Interviewer: The target is the cation transport regulator ChaB.

Its sequence is: MPYHSLAELPDSVKDNLPKHAQEIYKEAYNSAWDEYKDPDDRRGDASREETAHRVAWSAVKQKYEKNENDNWVSKD

The starting minibinder is: MSDKEIIARLAKGLDIEEIVDEKIEEGDSNFVKILNEVVRKSDDKELLARIFIYALKQARKKGYLGTKFYRDLYALFEADLGDEYYDYYLAALQ

Predicted complex (target, then binder):
Amino acid sequence: MPYHSLAELPDSVKDNLPKHAQEIYKEAYNSAWDEYKDPDDRRGDASREETAHRVAWSAVKQKYEKNENDNWVSKD
Amino acid sequence: MSDKEIIARLAKGLDIEEIVDEKIEEGDSNFVKILNEVVRKSDDKELLARIFIYALKQARKKGYLGTKFYRDLYALFEADLGDEYYDYYLAALQ
Repeated sequence: MPYHSLAELPDSVKDNLPKHAQEIYKEAYNSAWDEYKDPDDRRGDASREETAHRVAWSAVKQKYEKNENDNWVSKD
Repeated sequence: MSDKEIIARLAKGLDIEEIVDEKIEEGDSNFVKILNEVVRKSDDKELLARIFIYALKQARKKGYLGTKFYRDLYALFEADLGDEYYDYYLAALQ
């Protein structure tokens, strides 16, 4: 199910990521949700939601990293 | 059993299946918060992966796929463990 606002994101995302990273997550999740509606495009028995979450986290990790204090900070 | 004691047991690798089975039966969103605390307290990634993979499997068996509970649980797994343990998770589903 696509996310229409940052408020709808999983608590683990909202509680751990800065707002800009949450926007990246939401946009990548919704894009992957559309892209992976066909089970044949997914890995193994992963669900549409799990596939979209994995893509969303991958997109966030392109720009953000977890530092020594367990905080997500921009790589830039 | 209190949330604090559950966190301590899981962080030590004790009673994993018993605790997870009980919490999954309840479908309680509080369990995701408990697991988040275990993630913050443990450096043992293999133990964390065992806990999460078991919890995800049991949640699927209980019919929680597509619920807010399952979505939050999986997102927490993916955040810290997905890069290293995703293939293990897929294998466990077979």

Designer: Every structure here, and every gain, loss or lack of change, is computed rather than measured.

Interviewer: What does the binder swap Y74H do?

Designer: Y74, on helix 5, rests against the target's E50 and H53. With histidine, predicted affinity is lower. No reliable pose emerges, but the smaller ring may cover that surface less well.

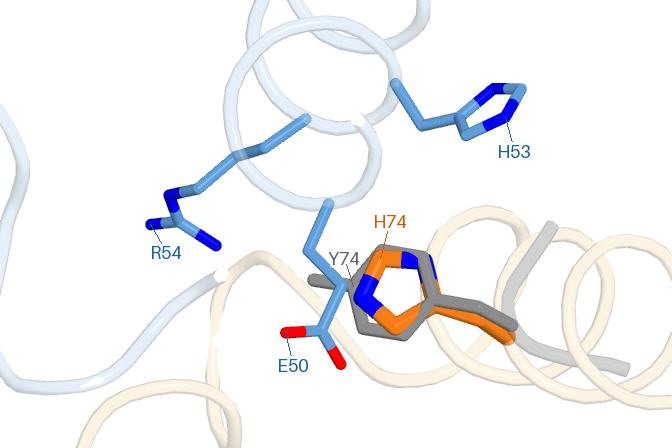
Y74H near target E50, H53 and R54, with the old side chain gray, the new one orange and target residues blue. Dashes in these pictures mark polar contacts in a single prediction; a bond that most other predictions lack is treated as absent in the text.

Interviewer: What about R60N/R71N/Y89P?

Designer: R60 forms a salt bridge with target E50 and hydrogen-bonds to the backbone of D45. Y89 packs against and hydrogen-bonds to E50, while R71 grazes target Y3, P10 and H53. The mutant is expected to be a weaker binder, and its placement is uncertain. Lost E50 contacts or a proline distorting helix 5 could be responsible.

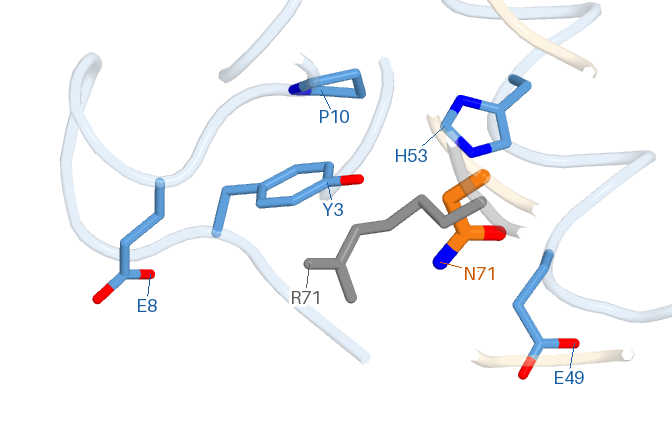
R71N near target Y3, E8, P10, E49 and H53.

Interviewer: And K68Q?

Designer: K68 makes a salt bridge with target D11. Predicted affinity is about the same, so the baseline stays. Glutamine only brushes target E8 and P10, but binder R40 gains a salt bridge with target D70, which may compensate.

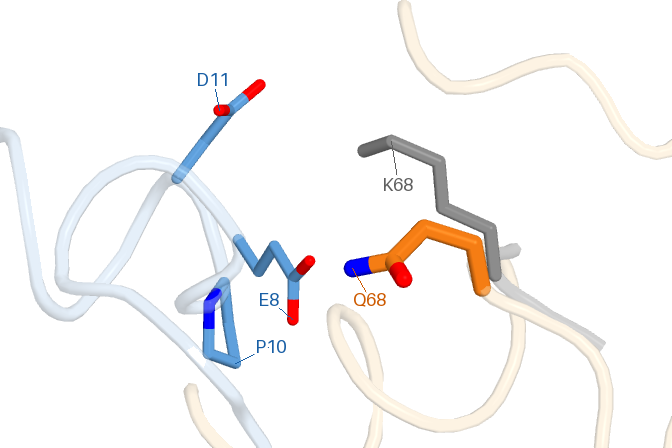
K68Q beside target E8, P10 and D11.

Interviewer: How does K23Y fare?

Designer: K23, on helix 2, has no lasting contact with the target. Predicted affinity is essentially unchanged, probably because tyrosine makes none either. The swap is not kept.

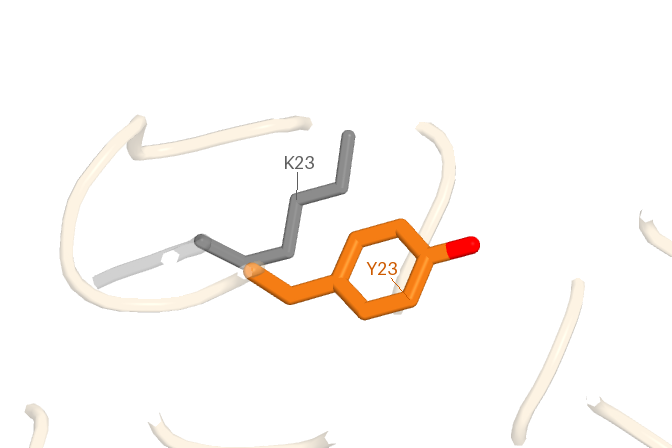
K23Y, with no target residue near enough to draw.

Interviewer: What happens with R40W?

Designer: R40, on helix 3, hydrogen-bonds to target N16. A weaker binder is expected. The complex is not modelled with confidence; a rigid, bulky ring may suit this polar spot poorly.

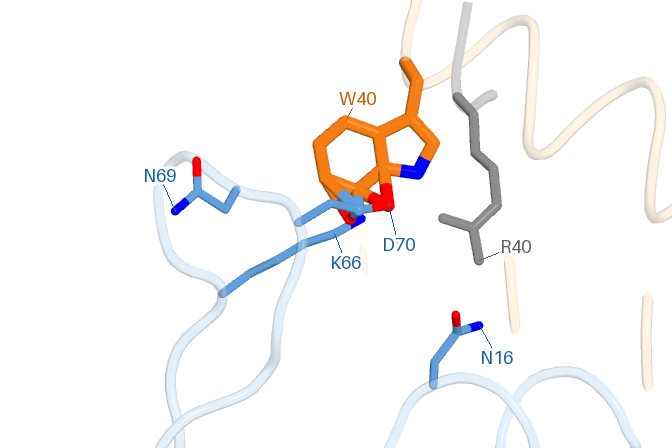
R40W near target N16, K66, N69 and D70.

Interviewer: And Y89E?

Designer: This replaces the tyrosine that leans on and hydrogen-bonds to target E50. Predicted affinity is lower, with no dependable pose. Glutamate would probably repel E50 as well as giving up the ring's packing.

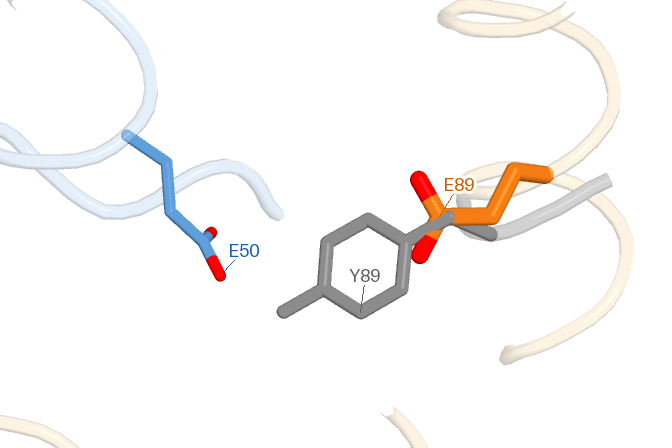
Y89E beside target E50.

Interviewer: What about Y70N?

Designer: Y70, on helix 5, also packs against and hydrogen-bonds to target E50. The mutant is expected to be a stronger binder and becomes the baseline. Asparagine hardly reaches E50, so the contacts don't explain the gain.

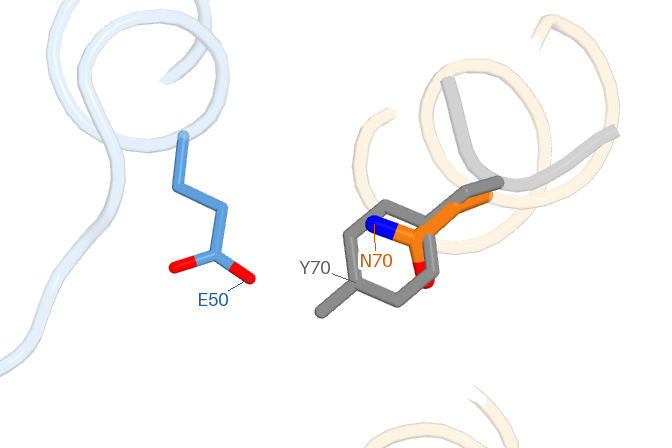
Y70N beside target E50.

Interviewer: What does K23F/A75P/A79G do?

Designer: K23 has no stable target contact. A75 sits against target P10, and its backbone hydrogen-bonds to W57. A79 sits against target W57, with a backbone bond to K61. Predicted affinity is much higher, and all three swaps enter the baseline.

P75 keeps alanine's contacts and adds packing on target H53. G79 keeps the K61 bond but leaves W57, F23 finds no steady partner, and binder D72 stops packing on target P10. Proline's compact ring may fit snugly here, though no swap is isolated.

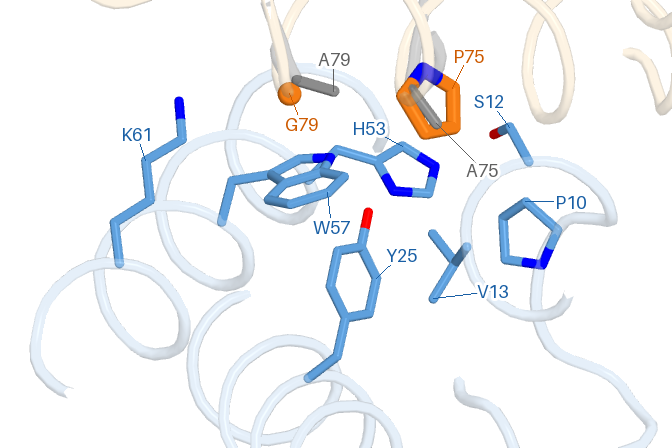
A75P/A79G among target P10, H53, W57 and K61.

Interviewer: And L93A?

Designer: L93, near the end of helix 5, lies against target D45. Predicted affinity is far lower with alanine. The pose is uncertain, but a methyl group may be too short to maintain that packing.

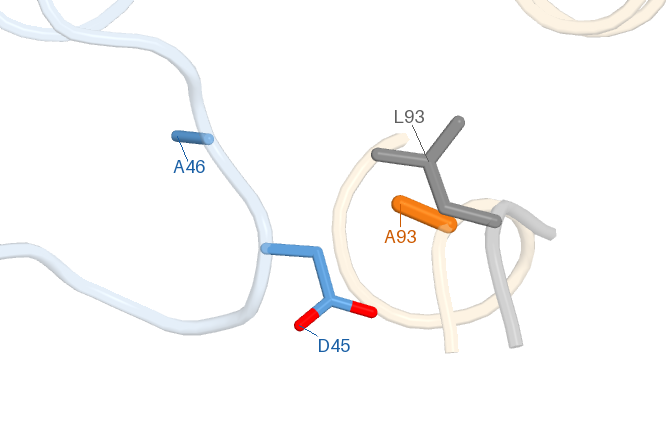
L93A near target D45 and A46.

Interviewer: How about P75S?

Designer: P75 nestles against target P10 and H53, with its backbone bonded to W57. This mutant is expected to be a much weaker binder. Serine retains the P10 contact and backbone bond, and adds hydrogen bonds to target Y25 and W57, but loses the H53 packing. Nonpolar fit seems to matter more here than extra hydrogen bonds.

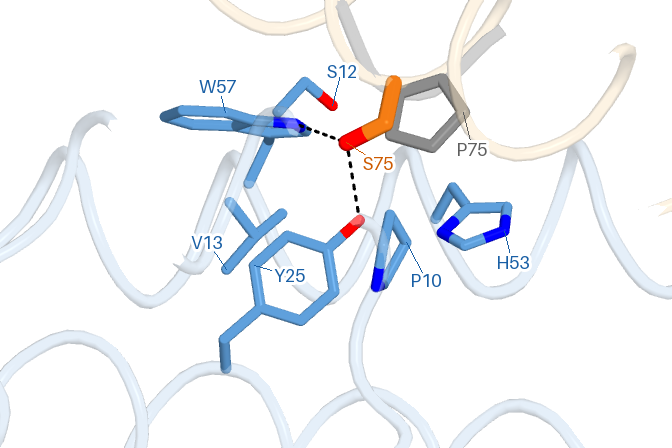
P75S among target P10, Y25, H53 and W57.

Interviewer: What comes of D87W?

Designer: D87, on helix 5, forms a salt bridge with target R43. Predicted affinity is much lower, and no clear binding mode appears. Tryptophan cannot supply the negative charge, which is a likely cause.

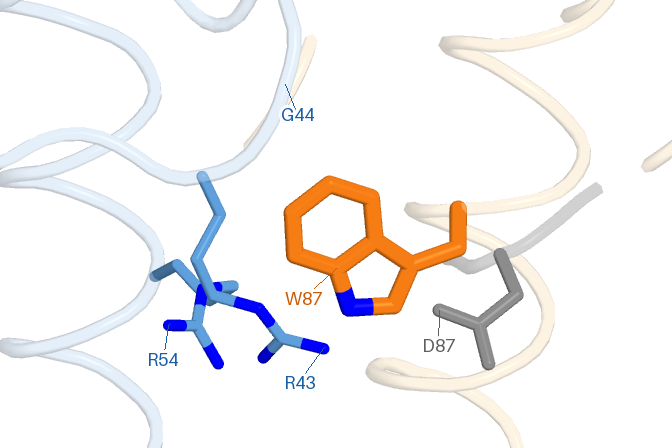
D87W near target R43, G44 and R54.

Interviewer: And N36T/R40T/P75F?

Designer: In this baseline, N36 hydrogen-bonds to target N16, and R40 to the backbone of target D70. P75 meets target P10, H53 and W57. A far weaker binder is expected, with no trustworthy pose. Phenylalanine may crowd the site and the threonines may miss their partners, but these effects can't be separated.

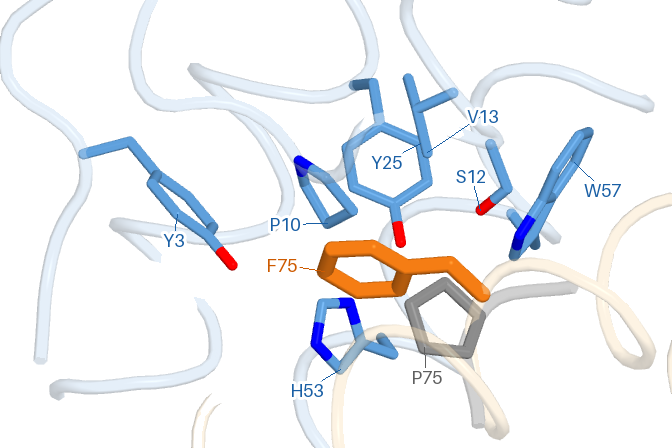
P75F, laid onto the earlier design's pose, among target P10, V13, H53 and W57.

Interviewer: What about D83L/Y89R/L90F?

Designer: D83 packs against target K61 and pairs with its charge, Y89 holds target E50, and L90 leans on target R43. Predicted affinity comes out far lower. The binder can't be placed reliably; losing the salt bridge or reshaping either packing contact could contribute.

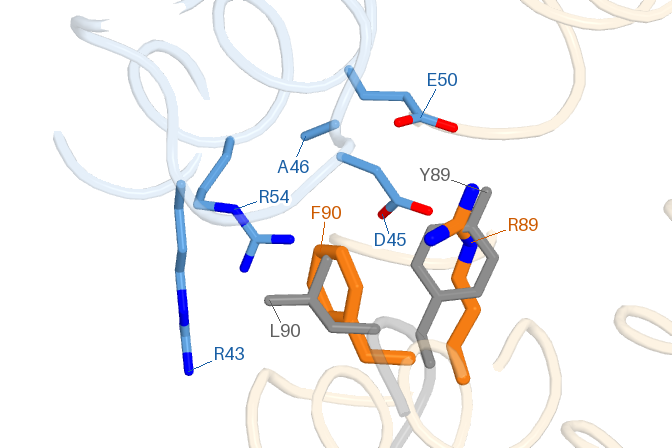
Y89R/L90F near target R43, D45, A46, E50 and R54.

Interviewer: How does Y74N fare?

Designer: Y74 still covers target E50 and H53. The mutant is expected to be a much weaker binder. Asparagine packs only on H53; binder L65 picks up target E50, and binder Y86 loses target R43. Together with Y74H, this suggests that the position needs tyrosine's larger ring.

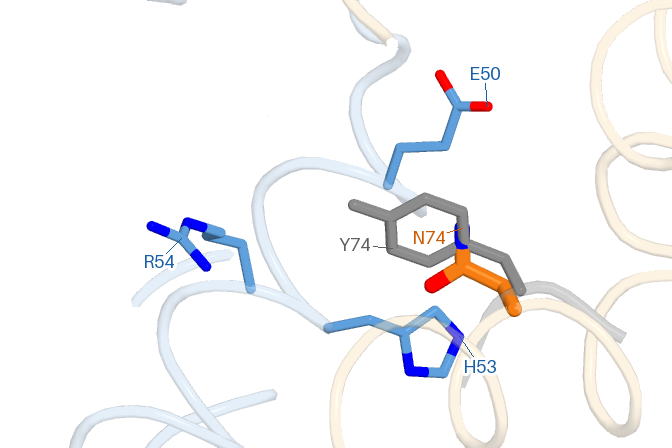
Y74N near target E50, H53 and R54.

Interviewer: And R71N alone?

Designer: R71, on helix 5, now rests on target E49. Predicted affinity is higher, and the swap joins the baseline. Asparagine hydrogen-bonds to target H53, which its short amide may be well placed to reach. The earlier loss with R60N/R71N/Y89P therefore probably comes from the other swaps, although the baseline differs.

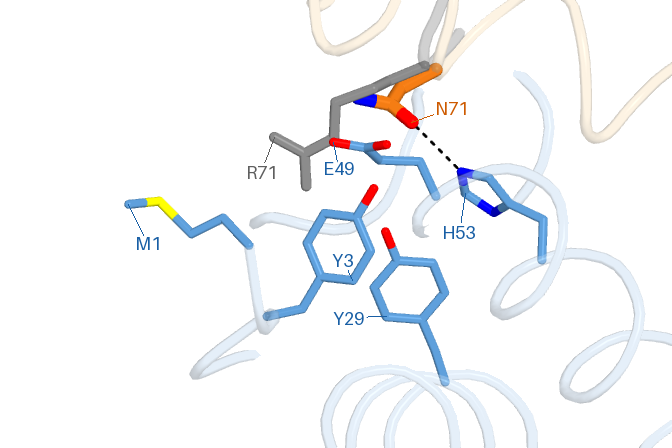
R71N near target Y3, Y29, E49 and H53.

Interviewer: What does S42I/N71R/E78M do?

Designer: S42, in a loop, has no steady target contact, and N71 bonds to target H53. E78 packs against target R54 and W57, with a salt bridge to R54 and a backbone bond to K61. The mutant's predicted affinity is much lower.

M78 keeps all of that except the salt bridge, R71 trades H53 for a salt bridge with target E49, and I42 stays unengaged. Binder N36 and G82 lose their bonds to target N16 and R54, while binder L65 and Y74 gain contacts with target E50. Undoing R71N probably costs something, and losing the charge at 78 may add to it.

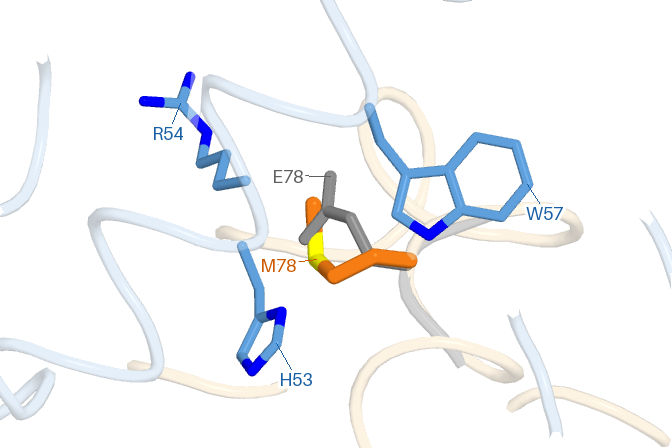
E78M beside target H53, R54 and W57.

Interviewer: And E78N/Y86T/L90A?

Designer: E78 engages target R54, W57 and K61, Y86 lies against target R43 and R54, and L90 also touches R43. It is expected to be a far weaker binder, and its pose is unresolved. Shortening all three side chains may leave the target's arginines poorly covered.

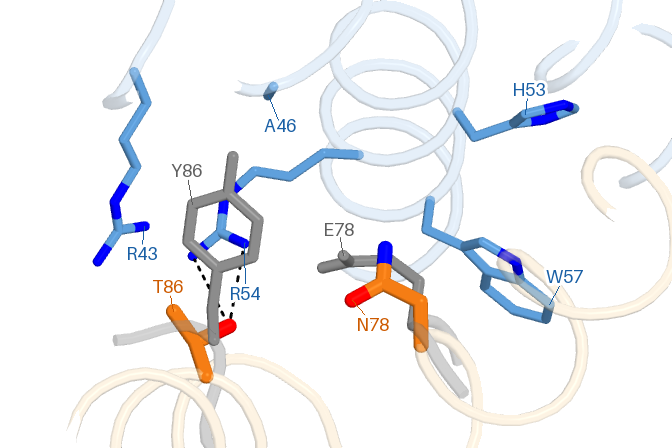
E78N/Y86T near target R43, R54 and W57.

Interviewer: What about P75Y?

Designer: P75 now fits against target P10, V13 and H53, still with its backbone bond to W57. With tyrosine, predicted affinity is much lower. No convincing complex forms in the model. Taken with serine and, less directly, phenylalanine, this suggests a site suited to something compact and nonpolar.

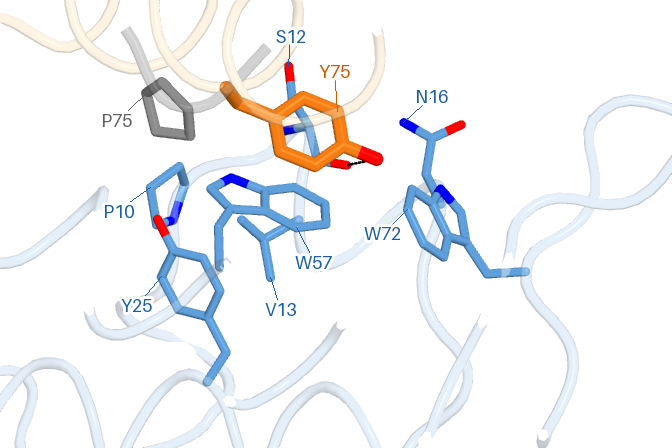
P75Y among target P10, V13, Y25 and W57.

Interviewer: Which design comes out best overall?

Designer: The one carrying K23F/Y70N/R71N/A75P/A79G. It is expected to be a much stronger binder than the start, and its interface is modelled with confidence.

Its sequence is: MSDKEIIARLAKGLDIEEIVDEFIEEGDSNFVKILNEVVRKSDDKELLARIFIYALKQARKKGYLGTKFNNDLYPLFEGDLGDEYYDYYLAALQ

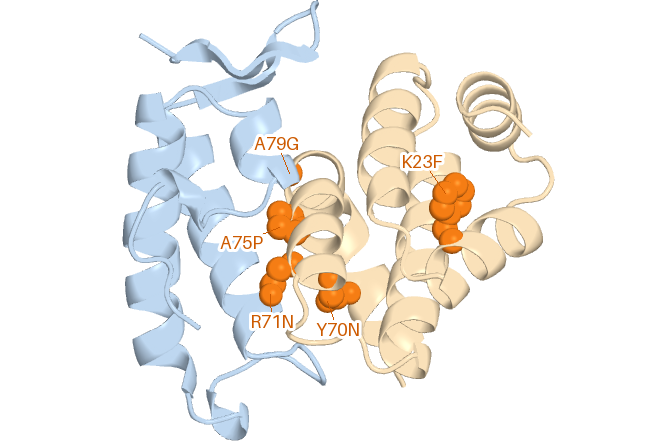
The final complex, with the target pale blue, the binder pale orange and side chains that differ from the start as orange spheres.

Interviewer: So what does this target want from a binder?

Designer: The predictions favor an interface carried mainly by helix 5. At its center, they favor a compact proline at 75 against target P10, V13 and H53, tyrosine at 74 across target E50 and H53, and asparagine at 71 bonding to H53. Asparagine is preferred to tyrosine at 70, while G79 and F23 are never tested alone.

Further along, they favor acidic side chains at 78, 83 and 87, facing target R54, K61 and R43 respectively, with the clearest evidence for 87. Tyrosine at 89 suits target E50, and leucine at 93 suits target D45. Binder Y86 and L90 cover target R43, and binder N36, R40 and R60 add contacts from other helices.

The predictions disfavor serine or large aromatics at 75, smaller residues at 74 or 93, an acid at 89, and tryptophan at 40 or 87.